# A nanobody against the helical face of ParE

The starting design is a nanobody that lies across two helices of ParE, a plasmid stabilization system protein from Parabacteroides.

Target sequence: MNNGYNIEWSDQATLDFEEIVQFLFNIWGETIVRKFVRSVDNELIRISTFPYAFPASSLKTGIRRCVLSKFNTIYYQVKDQTIYIVTIHDNRSNPELLKKKL

Starting nanobody: QVQLVESGGGLVQPGGSLRLSCAASRSLSSFSYAGWYRQAPGKERESVASHVGLSFKAYADSVKGRFTISRDNAKNTVYLQMNSLKPEDTAVYYCTTINMGSRRDSWGQGTQVTVSS

This is the structural model for those sequences.
Amino acid sequence: MNNGYNIEWSDQATLDFEEIVQFLFNIWGETIVRKFVRSVDNELIRISTFPYAFPASSLKTGIRRCVLSKFNTIYYQVKDQTIYIVTIHDNRSNPELLKKKL
Amino acid sequence: QVQLVESGGGLVQPGGSLRLSCAASRSLSSFSYAGWYRQAPGKERESVASHVGLSFKAYADSVKGRFTISRDNAKNTVYLQMNSLKPEDTAVYYCTTINMGSRRDSWGQGTQVTVSS
């Protein structure tokens, strides 16, 4: 347990993760998918270790953001002893889509 | 350090079936990567099947419809069901996973599958 925080994934974040994996596999193949999965796992450890070290999002109170790469940002909440993953957002997509997911 | 132990390999006739198991020493995340690779003598190691997240699965064209990857998270085990085996499937099969906090993927030592009459 990283500082006692549990990690929970919203339905939206689960769909986002699988959509990204499908996209990366189709375009770049398995090697890039493995790199992406490793990056997500590493950043989840950092979020669990330092949940308040990442910037707050101005889009909604209580939401924080962790830039995963040029292409993706993890949006999450800290609720008691749980890190709740709200969405893994495509940084190049329409900003109005992000607002709807938060 | 996650240790992976493959089992279930062996000698089988063409058309036969085998089920490979890969037991992990620690819990696997529901959203982690798990995969099966194989290497025949004199050939490059190649991806056979991949399982990512809850439902994403991918297979090499040469095994589609014959092989099925699955996971049992309660048992920390990844499986490869291999049906309609062909001599071309003869190889050492390796399990691999991506684990929390590791810089490198974990790999098993491999299990030999030999398809011969």

All structures and effects on binding described here are computational predictions, not measurements. Numbering runs sequentially along each chain, without an antibody scheme, and residues are the nanobody's unless assigned to the target.

Phe31 of CDR1 rests on target Trp9, Thr14 and Phe17. In CDR2, Val52 and Phe56 cover the nonpolar strip of target Phe17, Val21 and Phe25, while Leu54 and Ser55 hydrogen-bond to target Glu18. Tyr33, Tyr37, Ser47 and Ser50 all bond to target Glu30. In CDR3, Ile98 and Met100 lie along the second helix, and Asp105 forms salt bridges with target Arg34 and Arg38. Each mutant is compared with the parent sequence, the best design up to that point.

## 1. Positions 33 and 50

With glycine in place of Tyr33 and threonine in place of Ser50, predicted affinity decreases sharply. Both original residues hydrogen-bond to target Glu30, and the tyrosine also covers target Arg34 and Val37. The mutant has no reliable pose, so the missing ring is only a plausible cause.

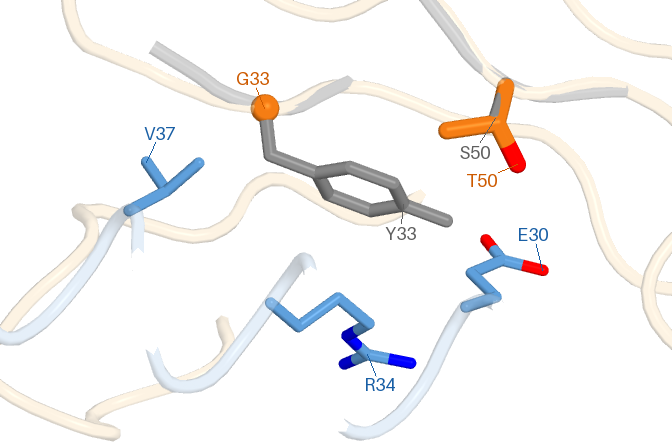
Glycine in place of Tyr33 and threonine in place of Ser50, overlaid on the parent's pose, with old side chains gray, new ones orange and target Glu30, Arg34 and Val37 blue. The close-ups each come from a single predicted structure, whose polar contacts are dashed; only those that persist from model to model count as bonds in the text.

## 2. Positions 53 and 98

Asparagine in place of Gly53 and tryptophan in place of Ile98 greatly decrease predicted affinity. Gly53 only grazes ParE, whereas Ile98 fits against target Arg34, Val37 and Arg38. An indole may be too large there, although the mutant cannot be placed with confidence.

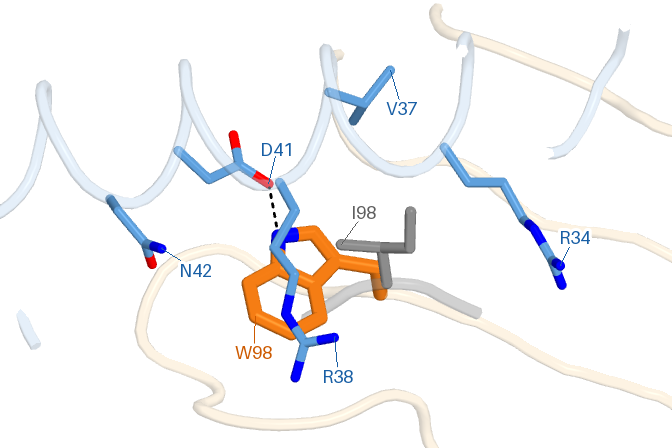
Tryptophan in place of Ile98, with target Arg34, Val37 and Arg38.

## 3. Positions 100 and 103

Threonine in place of Met100 and glycine in place of Arg103 increase predicted affinity. Methionine's packing on target Asp41 and Ile45 gives way to a backbone hydrogen bond with that aspartate, and Phe56 gains one with target Glu18. Position 103 remains in light contact, but removing its charge may ease repulsion from target Arg38. Both mutations enter the parent sequence.

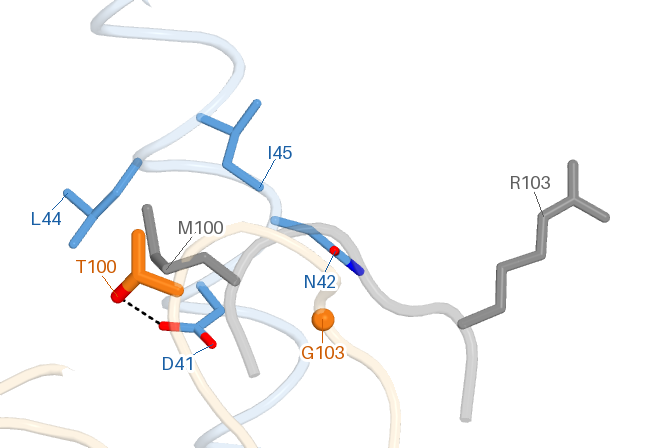
Threonine in place of Met100 and glycine in place of Arg103, with target Asp41, Asn42 and Ile45.

## 4. Positions 33 and 99

This mutant has alanine in place of Tyr33 and leucine in place of Asn99, and its predicted affinity decreases steeply. Alanine still reaches target Val37 but loses target Arg34 and the hydrogen bond to target Glu30. Position 99 is peripheral before and after, which points to the lost tyrosine as the likelier cause.

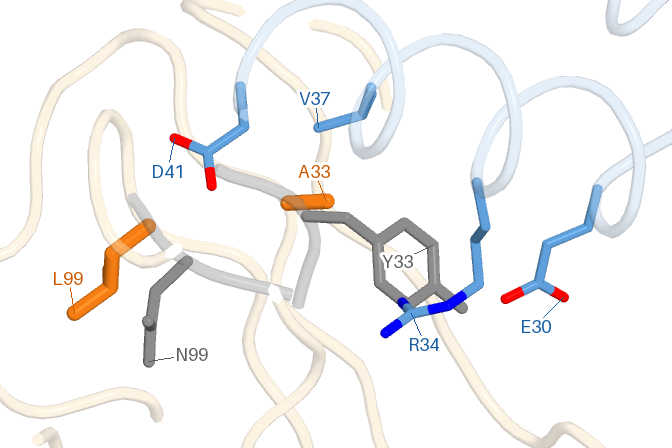
Alanine in place of Tyr33 and leucine in place of Asn99, with target Glu30, Arg34, Val37 and Asp41.

## 5. Positions 54 and 101

Tyrosine in place of Leu54, with glutamate in place of Gly101, decreases predicted affinity. Tyrosine keeps the backbone bond to target Glu18 but loses leucine's packing against target Thr14. The glutamate finds no lasting partner and may be unwelcome in a loop facing target Asp41.

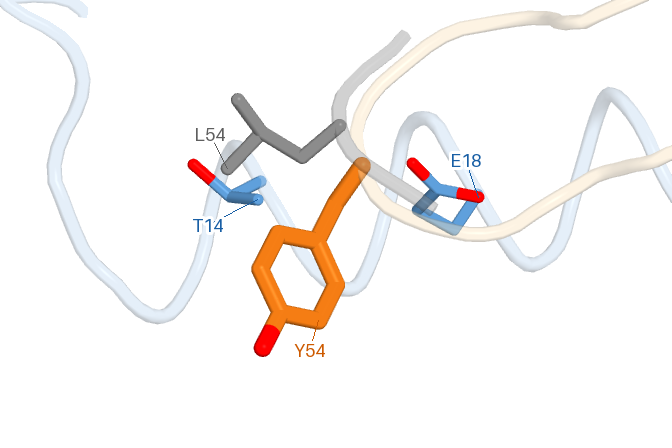
Tyrosine in place of Leu54, with target Thr14 and Glu18.

## 6. Positions 32 and 56

Phenylalanine in place of Ser32 and aspartate in place of Phe56 bring a large decrease in predicted affinity. Ser32 hardly meets ParE, but Phe56 covers target Val21, Gln22 and Phe25. A carboxylate probably suits that largely nonpolar patch poorly, though no dependable pose emerges to show it.

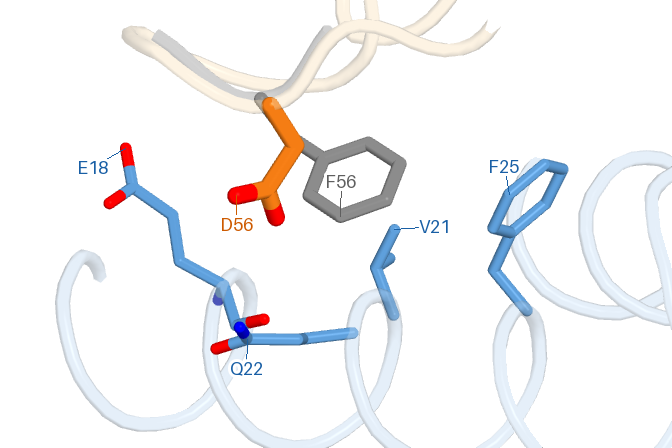
Aspartate in place of Phe56, with target Val21, Gln22 and Phe25.

## 7. Positions 31 and 100

With isoleucine in place of Phe31 and leucine in place of Thr100, predicted affinity increases. Isoleucine retains the contacts with target Trp9, Thr14 and Phe17. Where threonine offers a backbone bond, leucine spans both helices, touching target Trp9, Phe17, Val37, Val40 and Asp41. The backbones of Ser102 and Gly103 now bond to target Asp41. These gains plausibly outweigh losses elsewhere, including the bond from Ser47 to target Glu30. Both mutations are carried forward.

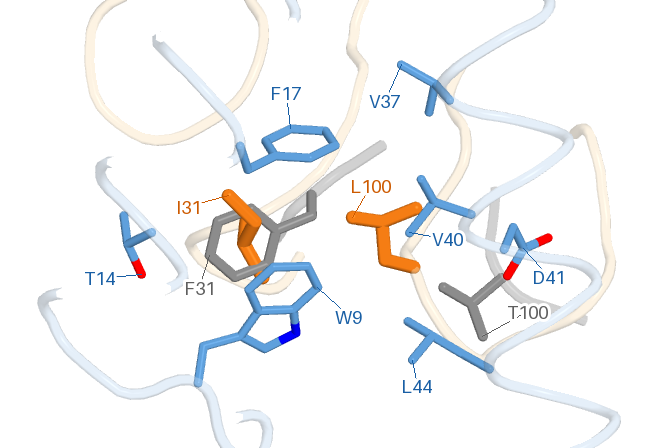
Leucine in place of Thr100 and isoleucine in place of Phe31, with target Trp9, Phe17, Val37 and Val40.

## 8. Positions 53 and 56

Aspartate in place of Gly53 and tryptophan in place of Phe56 leave predicted affinity essentially unchanged. Tryptophan preserves the aromatic packing and adds a hydrogen bond to target Gln22. Aspartate brings a like charge against target Glu18, and Leu54 loses its hold on target Thr14 and Glu18. Gains and losses may cancel, and the parent sequence stays.

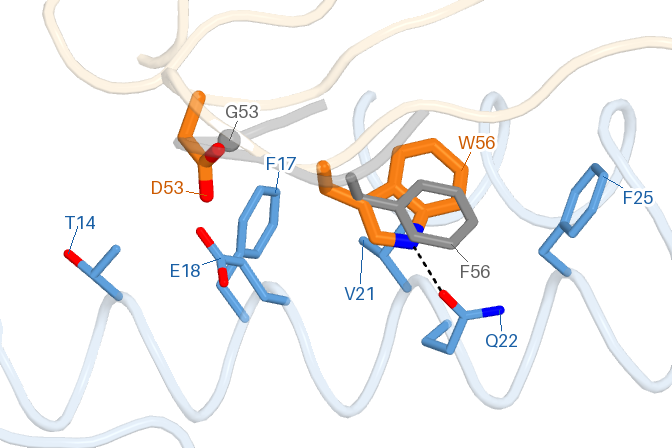
Tryptophan in place of Phe56 and aspartate in place of Gly53, with target Glu18, Gln22 and Phe25.

## 9. Positions 55 and 101

Given glutamine in place of Ser55 and arginine in place of Gly101, predicted affinity decreases greatly. Position 55 loses its side-chain bond to target Glu18, keeping only the backbone one. Arginine gives up glycine's backbone bond to target Asp41 and forms no salt bridge in return. Either loss could matter.

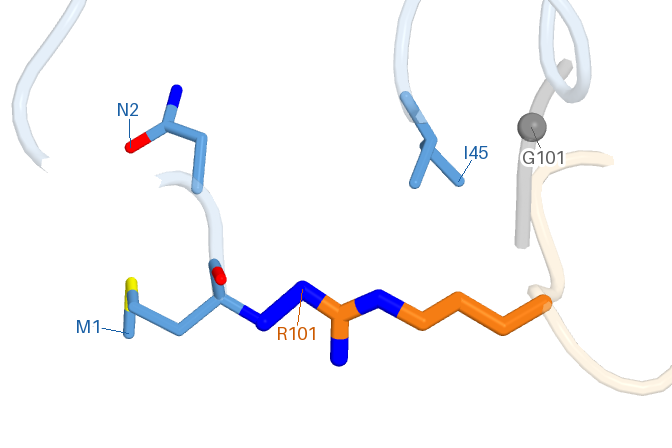
Arginine in place of Gly101, with the parent overlaid on the mutant's pose beside target Met1, Asn2 and Ile45.

## 10. Positions 52 and 105

Leucine in place of Val52 and proline in place of Asp105 sharply decrease predicted affinity. In the parent sequence, valine sits on target Phe17 and Val21, and aspartate pairs with target Arg34 and Arg38. The mutant's placement is uncertain, but proline removes the charge and may distort CDR3, while leucine may crowd its site.

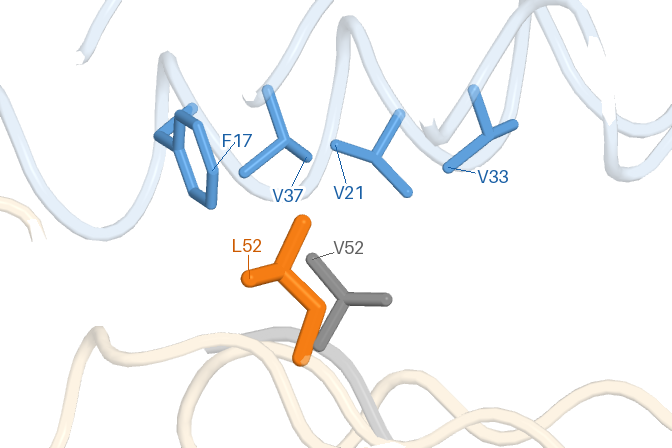
Leucine in place of Val52, overlaid on the parent's pose with target Phe17, Val21, Val33 and Val37.

## 11. Positions 96 and 105

For serine in place of Thr96 and isoleucine in place of Asp105, the result is a large decrease in predicted affinity. Serine fails to keep threonine's hydrogen bond to target Arg34. Isoleucine leans on target Arg38, but the salt bridges are gone, suggesting that nonpolar contact is a poor substitute for charge pairing here.

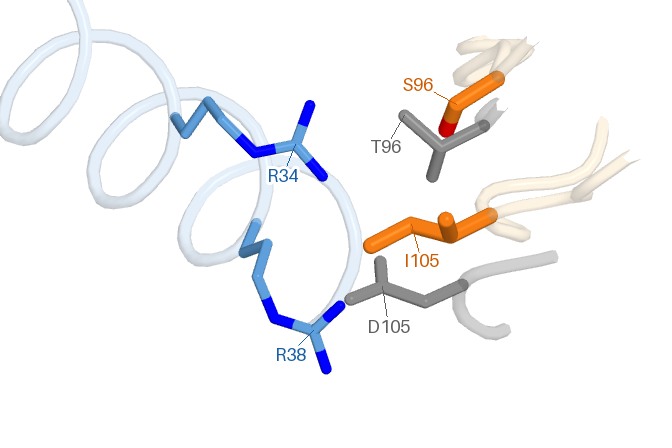
Isoleucine in place of Asp105 and serine in place of Thr96, with target Arg34 and Arg38.

## 12. Positions 33 and 102

Histidine in place of Tyr33 and arginine in place of Ser102 decrease predicted affinity. The smaller ring still bonds to target Glu30 and touches target Val37, but no longer lies against target Arg34. Positions 102 and 103 lose their backbone bonds to target Asp41, so both mutations may contribute.

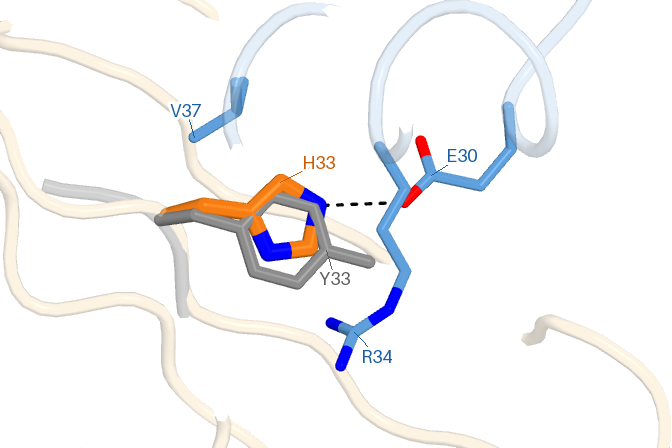
Histidine in place of Tyr33, with target Glu30, Arg34 and Val37.

## 13. Positions 52 and 58

Threonine in place of Val52, together with glycine in place of Ala58, increases predicted affinity. Similar to valine in shape, threonine keeps target Phe17 and Val21 and also reaches target Val37. Glycine relinquishes most contact with target Phe25, while Trp107 settles against target Arg34. A small reseating of the nanobody may be responsible, though the contacts give no clear explanation. This mutant becomes the parent sequence.

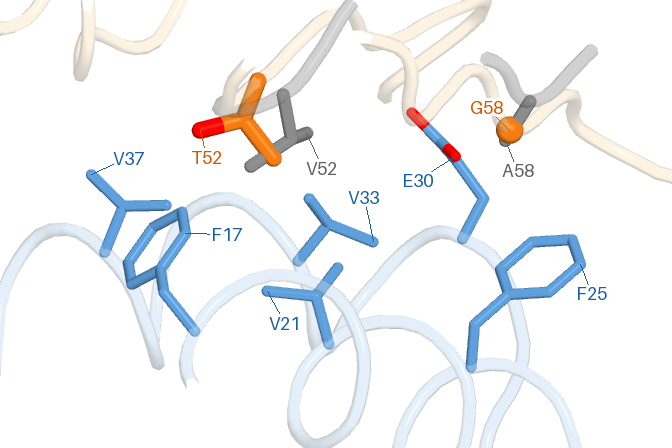
Threonine in place of Val52 and glycine in place of Ala58, with target Phe17, Val21, Phe25 and Val37.

## 14. Positions 55 and 103

With threonine in place of Ser55 and tyrosine in place of Gly103, predicted affinity decreases steeply. Threonine preserves serine's bonds to target Glu18. Tyrosine exchanges backbone bonds to target Arg38 and Asp41 for contact with target Ile45, and Leu100 withdraws from target Trp9 and Phe17. The bulky ring probably displaces the loop.

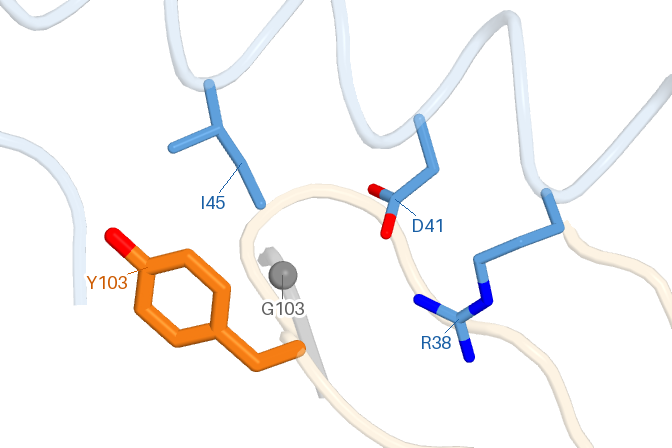
Tyrosine in place of Gly103, with target Arg38, Asp41 and Ile45.

## 15. Positions 100 and 102

Glycine in place of Leu100 and asparagine in place of Ser102 greatly decrease predicted affinity. Glycine vacates the hydrophobic site formed by target Trp9, Phe17, Val37, Val40 and Leu44, likely the main cost. Asparagine also loses serine's backbone bond to target Asp41.

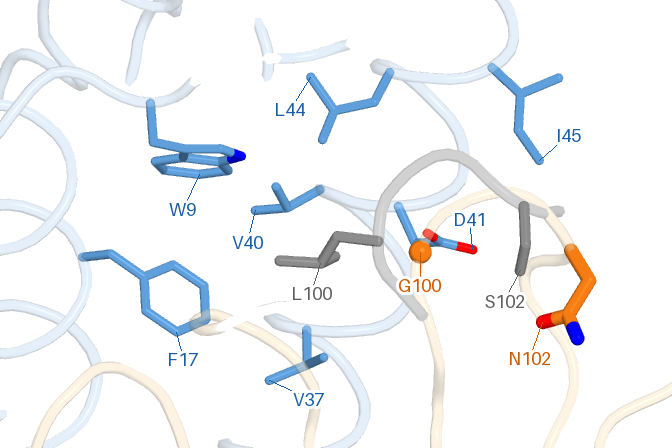
Glycine in place of Leu100 and asparagine in place of Ser102, with target Trp9, Phe17, Val40 and Asp41.

## 16. Positions 31 and 50

The mutant with phenylalanine in place of Ile31 and arginine in place of Ser50 shows a large decrease in predicted affinity. Phenylalanine, the starting residue, touches the same partners as isoleucine. Arginine turns serine's hydrogen bonding with target Glu30 into a salt bridge, but Thr52 loses target Phe17 and Leu100 loses target Val37. The long side chain may pry neighboring contacts apart.

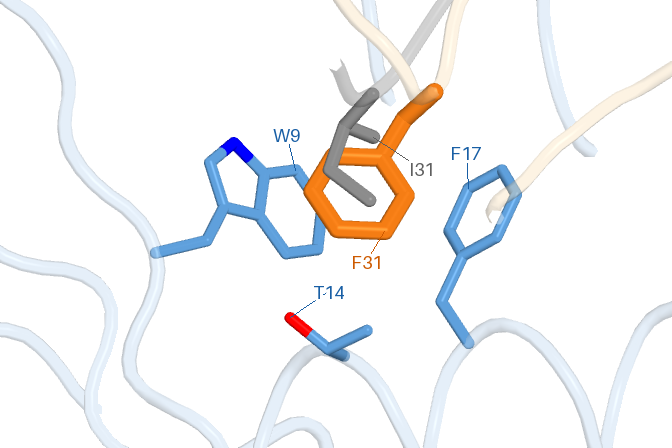
Phenylalanine in place of Ile31, with target Trp9, Thr14 and Phe17.

## 17. Positions 53 and 54

Arginine in place of Gly53 and tyrosine in place of Leu54 decrease predicted affinity sharply. Arginine merely brushes target Trp9 and does not pair with target Glu18. Tyrosine keeps target Thr14 this time but loses the backbone bond to target Glu18. Ile31 loses its packing altogether, suggesting that the added bulk disturbs adjacent CDR1.

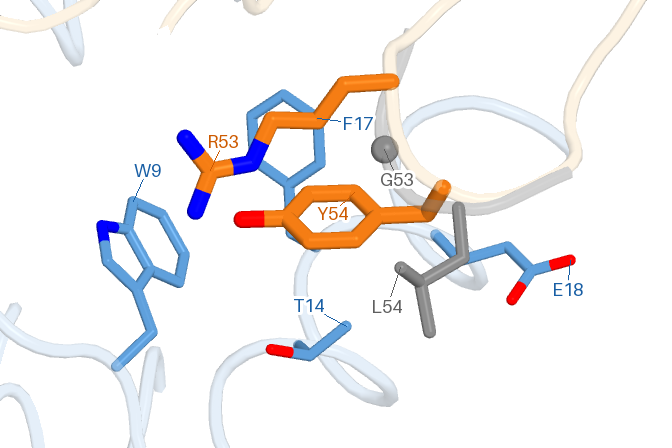
Tyrosine in place of Leu54 and arginine in place of Gly53, with target Trp9, Thr14, Phe17 and Glu18.

## 18. Positions 99 and 103

With threonine in place of Asn99 and histidine in place of Gly103, predicted affinity decreases greatly. Position 99 stays at the margin, while histidine loses glycine's backbone bonds to target Arg38 and Asp41. As with tyrosine here, a side chain seems to prevent the loop's close approach.

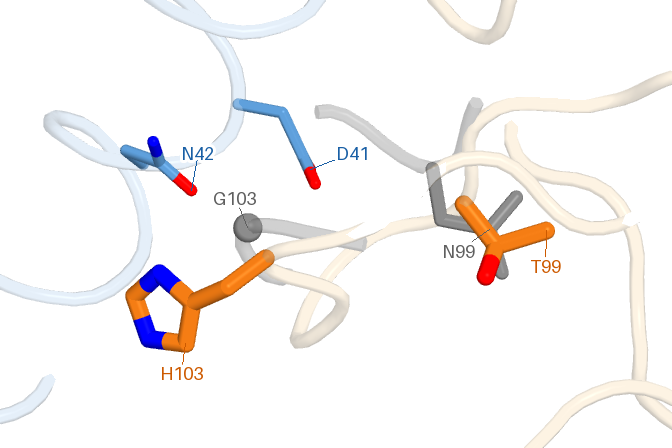
Histidine in place of Gly103 and threonine in place of Asn99, with the parent overlaid on the mutant's pose beside target Asp41 and Asn42.

## What ParE asks of a binder

The best design is mutant 13, whose interface is confidently modelled and whose predicted affinity is far above that of the start. It carries Ile31, Thr52, Gly58, Leu100 and Gly103.

Final nanobody: QVQLVESGGGLVQPGGSLRLSCAASRSLSSISYAGWYRQAPGKERESVASHTGLSFKGYADSVKGRFTISRDNAKNTVYLQMNSLKPEDTAVYYCTTINLGSGRDSWGQGTQVTVSS

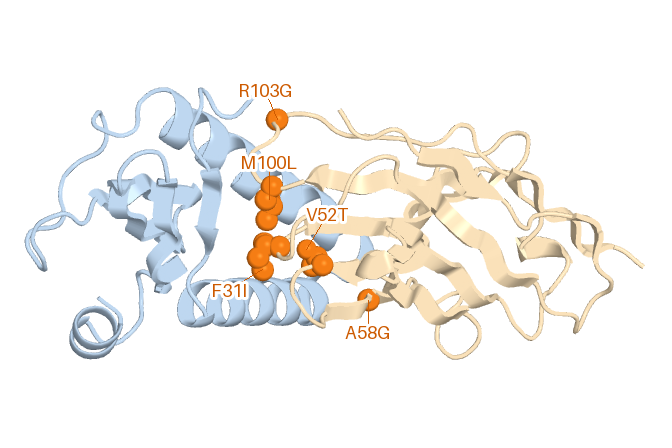
The whole final complex, with ParE pale blue, the nanobody pale orange and side chains that differ from the start as orange spheres.

Because the mutations come in pairs, preferences at single positions are inferences. On the nonpolar face of the helices, the predictions favor leucine at 100, reaching toward target Trp9 and Phe17, flanked by hydrophobic residues at 31 and 98. They favor a compact branched residue at 52, leucine at 54, an aromatic ring at 56, and tyrosine at 33 to cover target Arg34 and Val37.

Around that core, the predictions favor short polar partners for the target's charges: Ser50 for target Glu30, a small hydroxyl side chain at 55 for target Glu18, Thr96 for target Arg34, and Asp105 for target Arg34 and Arg38. Gly101, Ser102 and Gly103 let the backbone itself engage target Asp41.

The changes to avoid are those that accompany decreases in predicted affinity: stripping the side chain from 33 or 100, placing an acid at 56, removing the charge at 105, and adding bulk at 50, 54, 98 or 101 through 103. In these models, even a new salt bridge does not rescue a mutant whose neighboring packing comes loose.